# Designing a minibinder for an Actinoplanes ABM domain-containing protein

The target is an ABM domain-containing protein from Actinoplanes.

Target sequence: MAVFRILEATARPGAVARLSDLVVRQEQDIVARAPGIVFVQSLRSGDRVMAVSSWASVEDMQRYLDRPETGDFYRALPELLMGVPSVRTYEVISP

Starting minibinder sequence: MSREELLRELKRRLEEARKNLPREYAEAKKRGPLAADGRMTAAEFKAFEEGYNARYVSLIKKLE

The predicted pose of the binder on its target:
Amino acid sequence: MAVFRILEATARPGAVARLSDLVVRQEQDIVARAPGIVFVQSLRSGDRVMAVSSWASVEDMQRYLDRPETGDFYRALPELLMGVPSVRTYEVISP
Amino acid sequence: MSREELLRELKRRLEEARKNLPREYAEAKKRGPLAADGRMTAAEFKAFEEGYNARYVSLIKKLE
């Protein structure tokens, strides 16, 4: 089953550039090269950053989520964010 | 807030976070990646909480 996973987060005051860089590096270095990846895009609106990824299967997405490098990414977030990220998985429903 | 009051508050927040961690981790394991509630999976949550706690430890050391 193909899925989208969307992370959305609000940067701490003065941290949006660093948060954006962290998210873009994760996308380019890790996510875009992960087995089963279909689509990636990083987005920003003011102090809010959104990371979008699409996966050929939930299993491929879960393997990415379990990688040590993904753990490193999440460990770096608390110093950059107001609160916790929202992370949601969506089924593709378009024909 | 005085330095002493800030230090006490940071230590209290760290203790509270560590105390709640086992329950929050168990809840995260149940949710799985398809949950619609906007919460992290167990792996994401564990790594995030490690970073959160490390930040508080660092701040506490700077004030002591």
């Amino acid at each position: 089953m193909a899925v989208f996973r969307i992370l959305e987060a609000t940067a701490r005051p003065g941290a949006v550039a660093r948060l954006s860089d962290l998210v873009v590096r994760q996308e380019q270095d890790i996510v875009a090269r992960a087995p089963g990846i279909v689509f990636v895009q990083s987005l920003r609106s003011g102090d809010r950053v959104m990371a979008v990824s699409s996966w050929a299967s939930v299993e491929d997405m879960q393997r990415y989520l379990d990688r040590p490098e993904t753990g490193d990414f999440y460990r770096a977030l608390p110093e950059l964010l107001m609160g916790v990220p929202s992370v949601r998985t969506y089924e593709v429903i378009s024909p | 807030m005085s330095r002493e009051e800030l230090l006490r508050e940071l230590k209290r927040r760290l203790e509270e976070a560590r105390k709640n961690l086992p329950r929050e981790y168990a809840e995260a394991k149940k949710r799985g990646p398809l949950a619609a509630d906007g919460r992290m999976t167990a792996a994401e949550f564990k790594a995030f909480e490690e970073g959160y706690n490390a930040r508080y430890v660092s701040l506490i050391k700077k004030l002591e």

All structures and effects on binding described here are a model's presumably sensible guesses, computed rather than measured.

## Helix 2 and the loop leading into it

What does F48M, in the binder's second helix, do?

Prediction: This design is a far poorer predicted binder than the start. The binder's Phe48 rests against a nonpolar patch formed by target Leu77, Pro78, Val84 and Pro85. With methionine, the binder cannot be placed reliably on the target, which suggests that a flexible chain is no substitute for a broad, rigid ring.

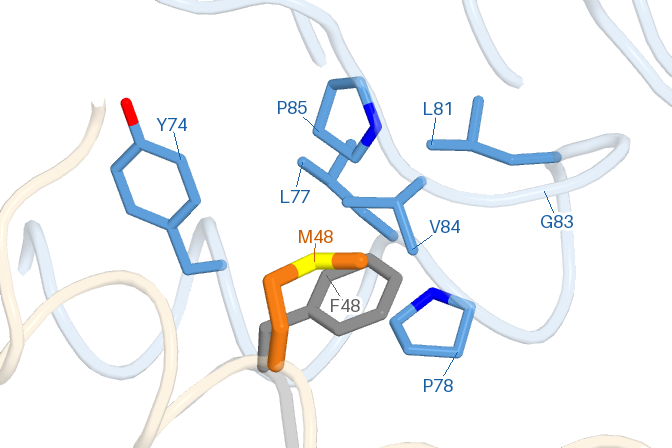
F48M, with the old side chain in gray, the new one in orange and target residues, including Leu77, Pro78, Val84 and Pro85, in blue. Only one of the repeated predictions is pictured each time, with dashes for its possible hydrogen bonds; only those that persist from model to model count as bonds in the text.

What happens when the loop swap P33H joins E44R and R55Q in helix 2?

Prediction: Predicted binding is greatly reduced, and no credible complex emerges. Originally, binder Pro33 contacts target Met61 and Thr89, binder Glu44 forms a salt bridge with target Arg5, and binder Arg55 lies against target Glu79. Placing a positive charge beside Arg5 is a plausible cause, but the effects of the swaps cannot be separated.

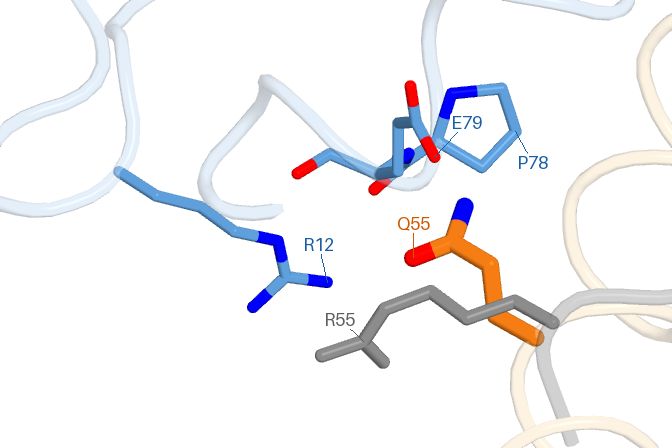
R55Q near target Arg12, Pro78 and Glu79, with the variant laid onto the earlier design's pose.

How does E50K in helix 2 fare?

Prediction: It underperforms the start in silico. The binder's Glu50 lies along target Arg75 and forms a salt bridge with it. Lysine probably turns that attraction into repulsion, and the binder's position becomes uncertain.

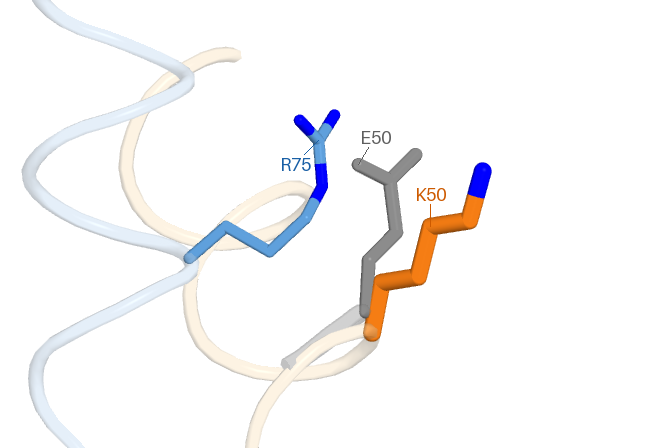
E50K beside target Arg75.

What comes of D37E in the binder's loop?

Prediction: This is expected to be a weaker binder, so the start remains the working design. Binder Asp37 only grazes target Arg88, and glutamate keeps the charge while adding a methylene group. Even so, the variant has no dependable docked arrangement, a result the contacts do not explain.

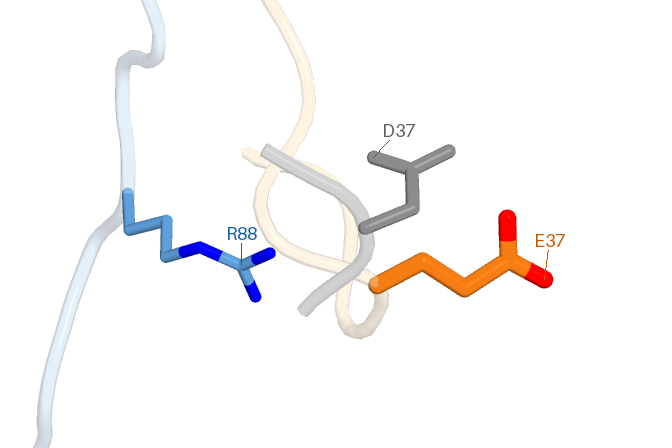
D37E near target Arg88, with the variant superimposed on the earlier design's pose.

What is the effect of A43S, early in helix 2?

Prediction: Predicted binding is improved, and this becomes the working design. The binder's Ala43 makes only faint contact with target Leu65 and Asp66. Serine adds a hydroxyl that hydrogen bonds to Asp66 and to the backbone of Leu65, apparently reaching nearby polar partners with little added bulk.

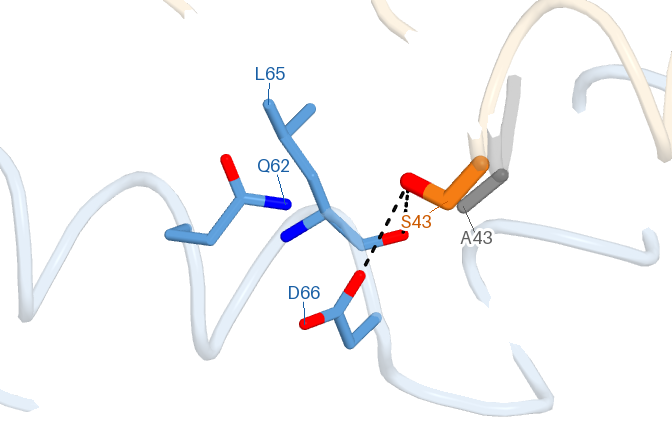
A43S with target Gln62, Leu65 and Asp66.

## The surface around target Pro78

How does the design respond to F48Y?

Prediction: Predicted binding is essentially unchanged, and the working design keeps Phe48. Tyrosine covers the same target residues, Leu77, Pro78, Val84 and Pro85, and adds a hydrogen bond to the backbone of target Gly83. Taken with F48M, this points to the aromatic ring as the useful feature. The new bond may only repay the cost of taking a hydroxyl out of water.

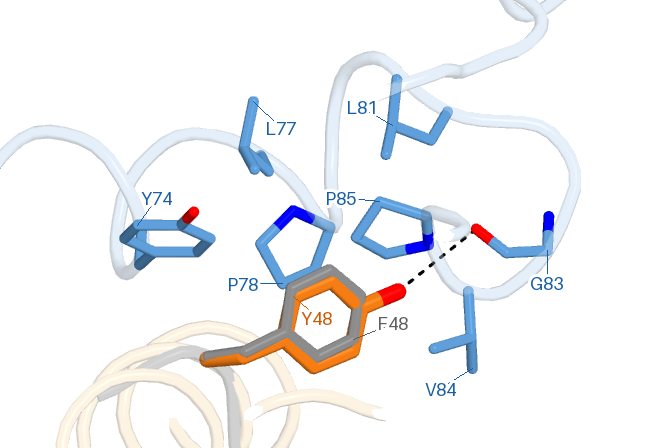
F48Y among target Leu77, Pro78, Gly83, Val84 and Pro85.

What does R55W, farther along helix 2, do?

Prediction: It gives a better predicted binder and is carried forward. Binder Arg55 touches target Glu79 but also sits close to the like charge of target Arg12. Tryptophan spreads its ring against target Arg12, Pro78 and Glu79, so the gain likely reflects both relief from repulsion and a broader contact surface.

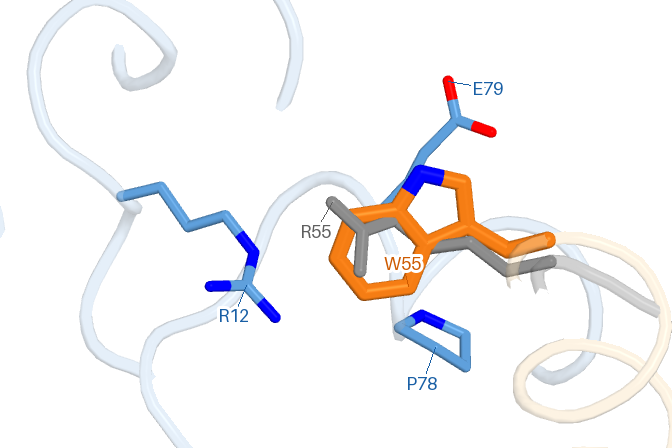
R55W with target Arg12, Pro78 and Glu79.

## The binder's loop and the contact face of helix 2

What follows from P33K in the loop?

Prediction: The design underperforms in silico. In the working design, Pro33 now leans on target Val58, whereas lysine finds no lasting partner. Binder Leu34 also loses contact with target Thr89, and binder Ala36 and Gly38 lose their backbone hydrogen bonds to target Arg88 and Val87. Proline restricts backbone rotation, so it may hold this whole stretch in shape.

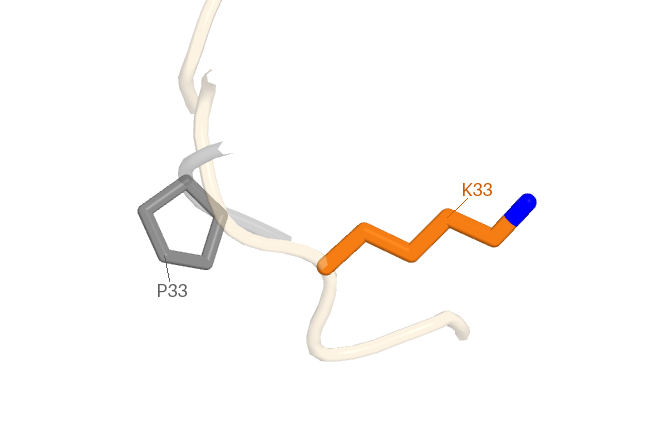
P33K, with the old binder laid onto the new pose and no target residue near enough to draw.

How do A47I, G51W and W55H fare together in helix 2?

Prediction: The result is expected to be a much weaker binder, with no trustworthy placement on the target. Beforehand, binder Ala47 sits against target Gly71, and binder Gly51 skims target Arg75 and Pro78. Larger side chains could crowd this close approach, while histidine offers less surface than Trp55. Any of the swaps could be responsible.

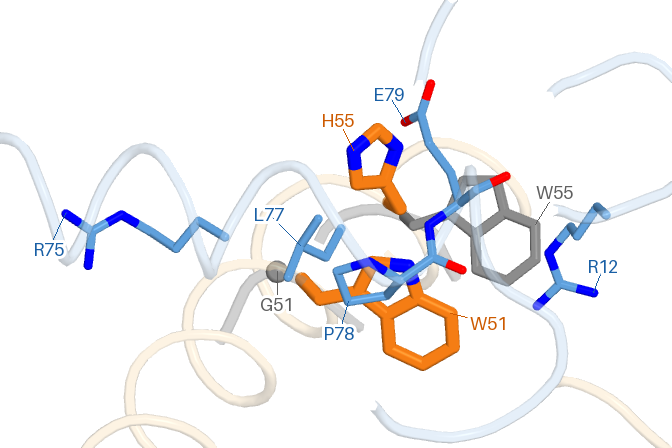
G51W and W55H near target Arg12, Arg75, Pro78 and Glu79, with the variant laid onto the earlier design's pose.

What happens with P33E?

Prediction: Predicted binding is sharply reduced. Glutamate gives up proline's contact with target Val58. Binder Leu34 and Ala36 again lose their hold on target Thr89 and Arg88, although binder Arg39 gains a backbone hydrogen bond with target Val87. Since both a positive and a negative replacement disturb the loop, the loss of proline is the likely common cause.

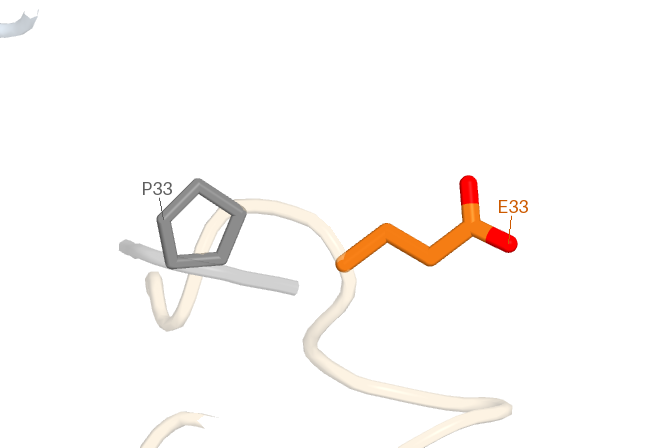
P33E, with the old binder superimposed on the new pose and no target residue within drawing range.

What is the effect of the loop swap R39E?

Prediction: It makes a poorer predicted binder. The binder's Arg39 merely brushes target Val87, and glutamate has equally light contact with target Arg5 and Val87. No salt bridge with Arg5 appears, and these marginal contacts leave the decline unexplained.

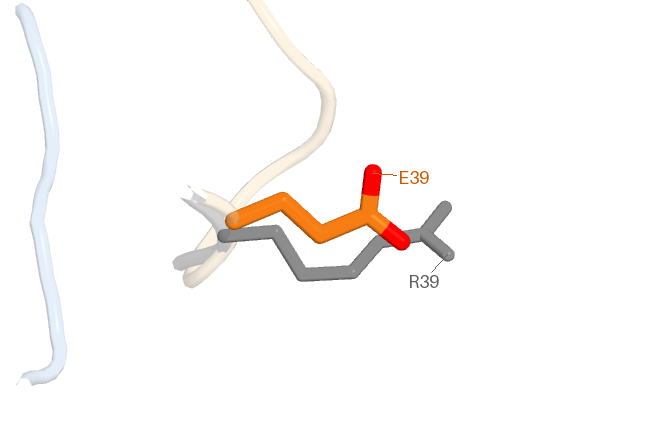
R39E, with no target residue close enough to be shown.

How does L34A in the loop fare?

Prediction: It performs about the same in silico, so the working design keeps Leu34. Leucine rests on target Met1 and Thr89, while alanine scarcely reaches Thr89. Elsewhere, binder Met40 gains contact with target Val87. Either that gain compensates, or leucine's contacts contribute little.

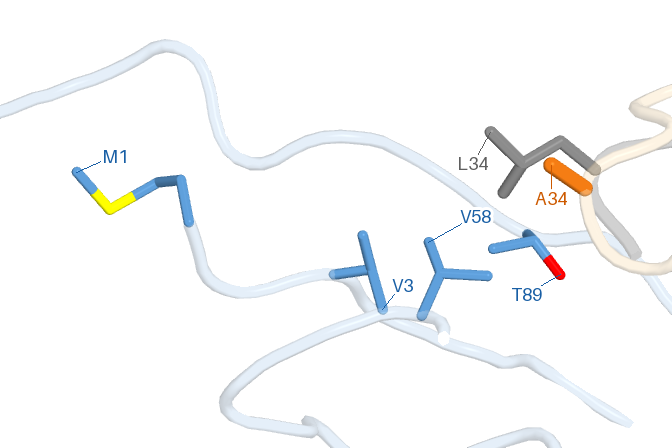
L34A with target Met1, Val3, Val58 and Thr89.

What comes of combining L34M and A35T in the loop with A47N in helix 2?

Prediction: This combination outperforms the working design in silico and takes its place. Binder Met34 keeps leucine's contacts and extends to target Val3, Tyr90 and Glu91. Where binder Ala35 hardly meets target Thr89, Thr35 pairs with it backbone to backbone and also hydrogen bonds to the backbone of target Val87.

On the helix, binder Asn47 stays against target Gly71 and adds a hydrogen bond to target Arg75, while binder Glu44 gains contact with target Val87. Methionine's reach and the new polar groups may all help, but no single swap can be credited.

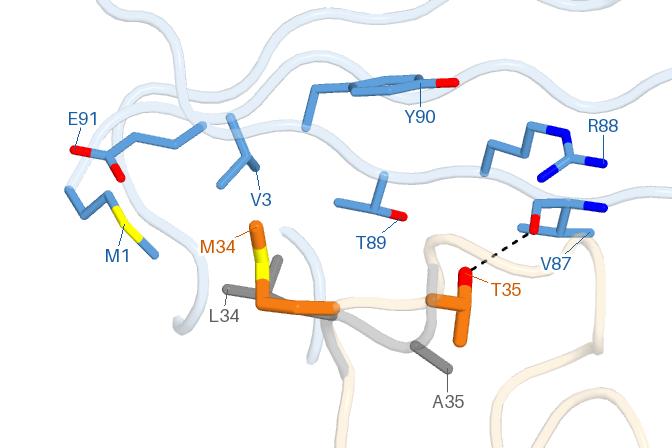
L34M and A35T with target Met1, Val3 and the stretch from Val87 to Glu91.

## Helix 2 near target Tyr74, Arg75 and Val84

What do P33L in the loop and E44V and Y52L in helix 2 do together?

Prediction: They produce a far poorer predicted binder. Binder Val44 still touches target Tyr74, but lacks glutamate's hydrogen bond to it, the salt bridge to target Arg5 and the contacts with target Leu65 and Val87. Binder Leu33 loses proline's contact with target Val58, and neighboring Met34 comes away from target Met1, Val3 and Thr89. Binder Leu52 retains tyrosine's contact with target Pro78. The losses cast suspicion on positions 33 and 44 without isolating either.

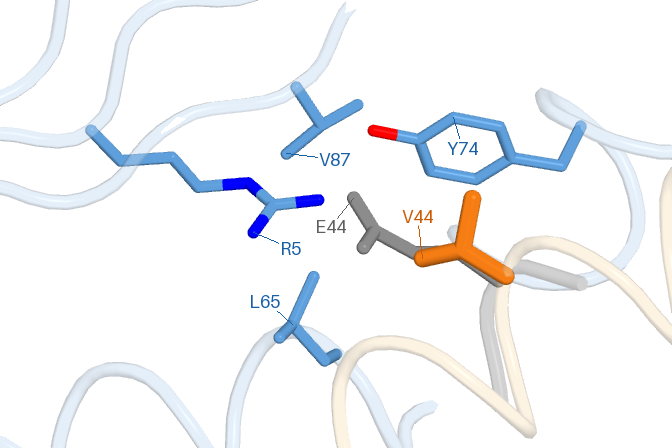
E44V with target Arg5, Leu65, Tyr74 and Val87.

How does the design respond to N47F, G51Y and W55K?

Prediction: It underperforms by a wide margin in silico, and no convincing complex forms. Phenylalanine cannot make binder Asn47's hydrogen bond to target Arg75, and tyrosine adds bulk where binder Gly51 passes target Arg75 and Pro78. Lysine replaces the Trp55 ring with a positive charge near target Arg12. Each is a plausible liability, though none is tested alone.

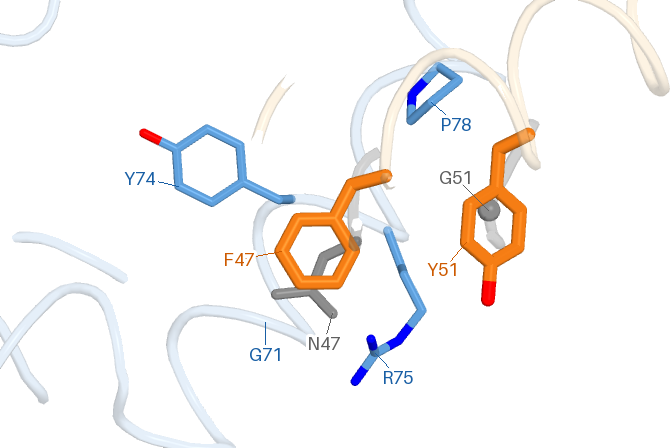
N47F and G51Y with target Gly71, Tyr74, Arg75 and Pro78.

What happens with E49Y in helix 2?

Prediction: This is expected to be a stronger binder and becomes the working design. Binder Glu49 has no consistent contact with the target, and tyrosine only just reaches target Val84. Trading a charge for a ring beside a nonpolar patch could help, but so slight a contact does not account for the gain.

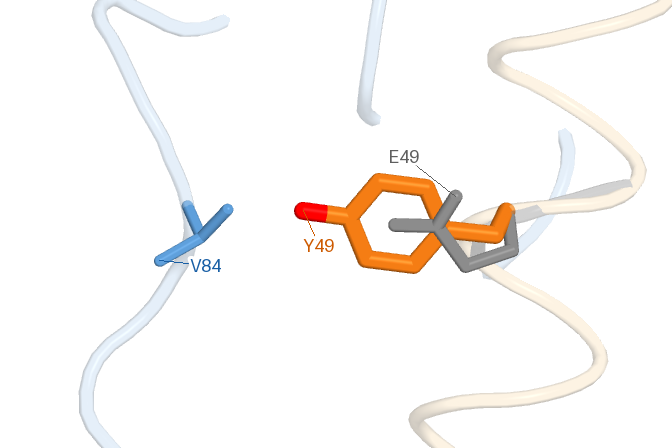
E49Y near target Val84.

What is the effect of E44L in helix 2?

Prediction: Predicted binding is greatly reduced. Leucine still lies against target Leu65 and Tyr74, but loses the salt bridge to target Arg5, the hydrogen bond to Tyr74 and the contact with target Val87. Binder Thr41 also leaves Leu65, and binder Ser43 loses its hydrogen bond to target Asp66. New contacts from binder Met40 and Asn47 to target Val84 and Arg75 do not make up for this. As a lone swap, it suggests that the site needs glutamate's carboxylate as well as its bulk.

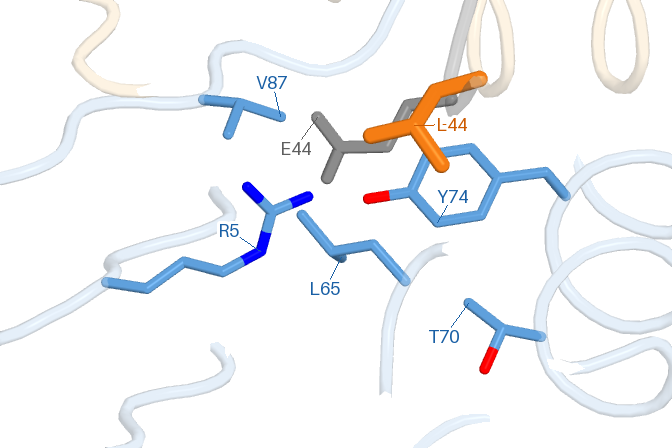
E44L with target Arg5, Leu65, Thr70, Tyr74 and Val87.

## The whole interface

The best design overall carries L34M, A35T, A43S, A47N, E49Y and R55W. It is a far better predicted binder than the start, and its interface is modelled with confidence.

Final sequence: MSREELLRELKRRLEEARKNLPREYAEAKKRGPMTADGRMTASEFKNFYEGYNAWYVSLIKKLE

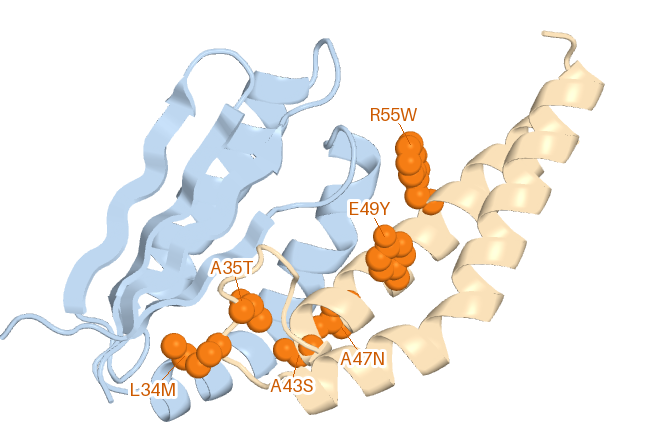
The whole final complex, with the target in pale blue, the binder in pale orange and side chains that differ from the start as orange spheres.

On helix 2, the predictions favor glutamates at binder positions 44 and 50, paired with target Arg5 and Arg75. They also favor aromatic rings around target Pro78: phenylalanine or tyrosine at binder position 48 and tryptophan at 55. Binder Tyr52 shares that surface but is never changed alone. Serine at 43 supplies a hydrogen bond to target Asp66, and tyrosine at 49 helps for reasons that remain unclear.

In the binder's loop, the predictions favor keeping Pro33, Asp37 and Arg39, along with the backbone hydrogen bonds from Ala36 and Gly38 to the target strand at Arg88 and Val87. Binder Met34 and Thr35 are favored as a set with Asn47 in the helix.

The binder changes they disfavor are a charged residue at 33, a nonpolar one at 44, methionine in place of the ring at 48, and positive charge facing the target's arginines at 50 or 55. Bulky side chains at 47 and 51 also look risky, though that evidence comes only from combined swaps.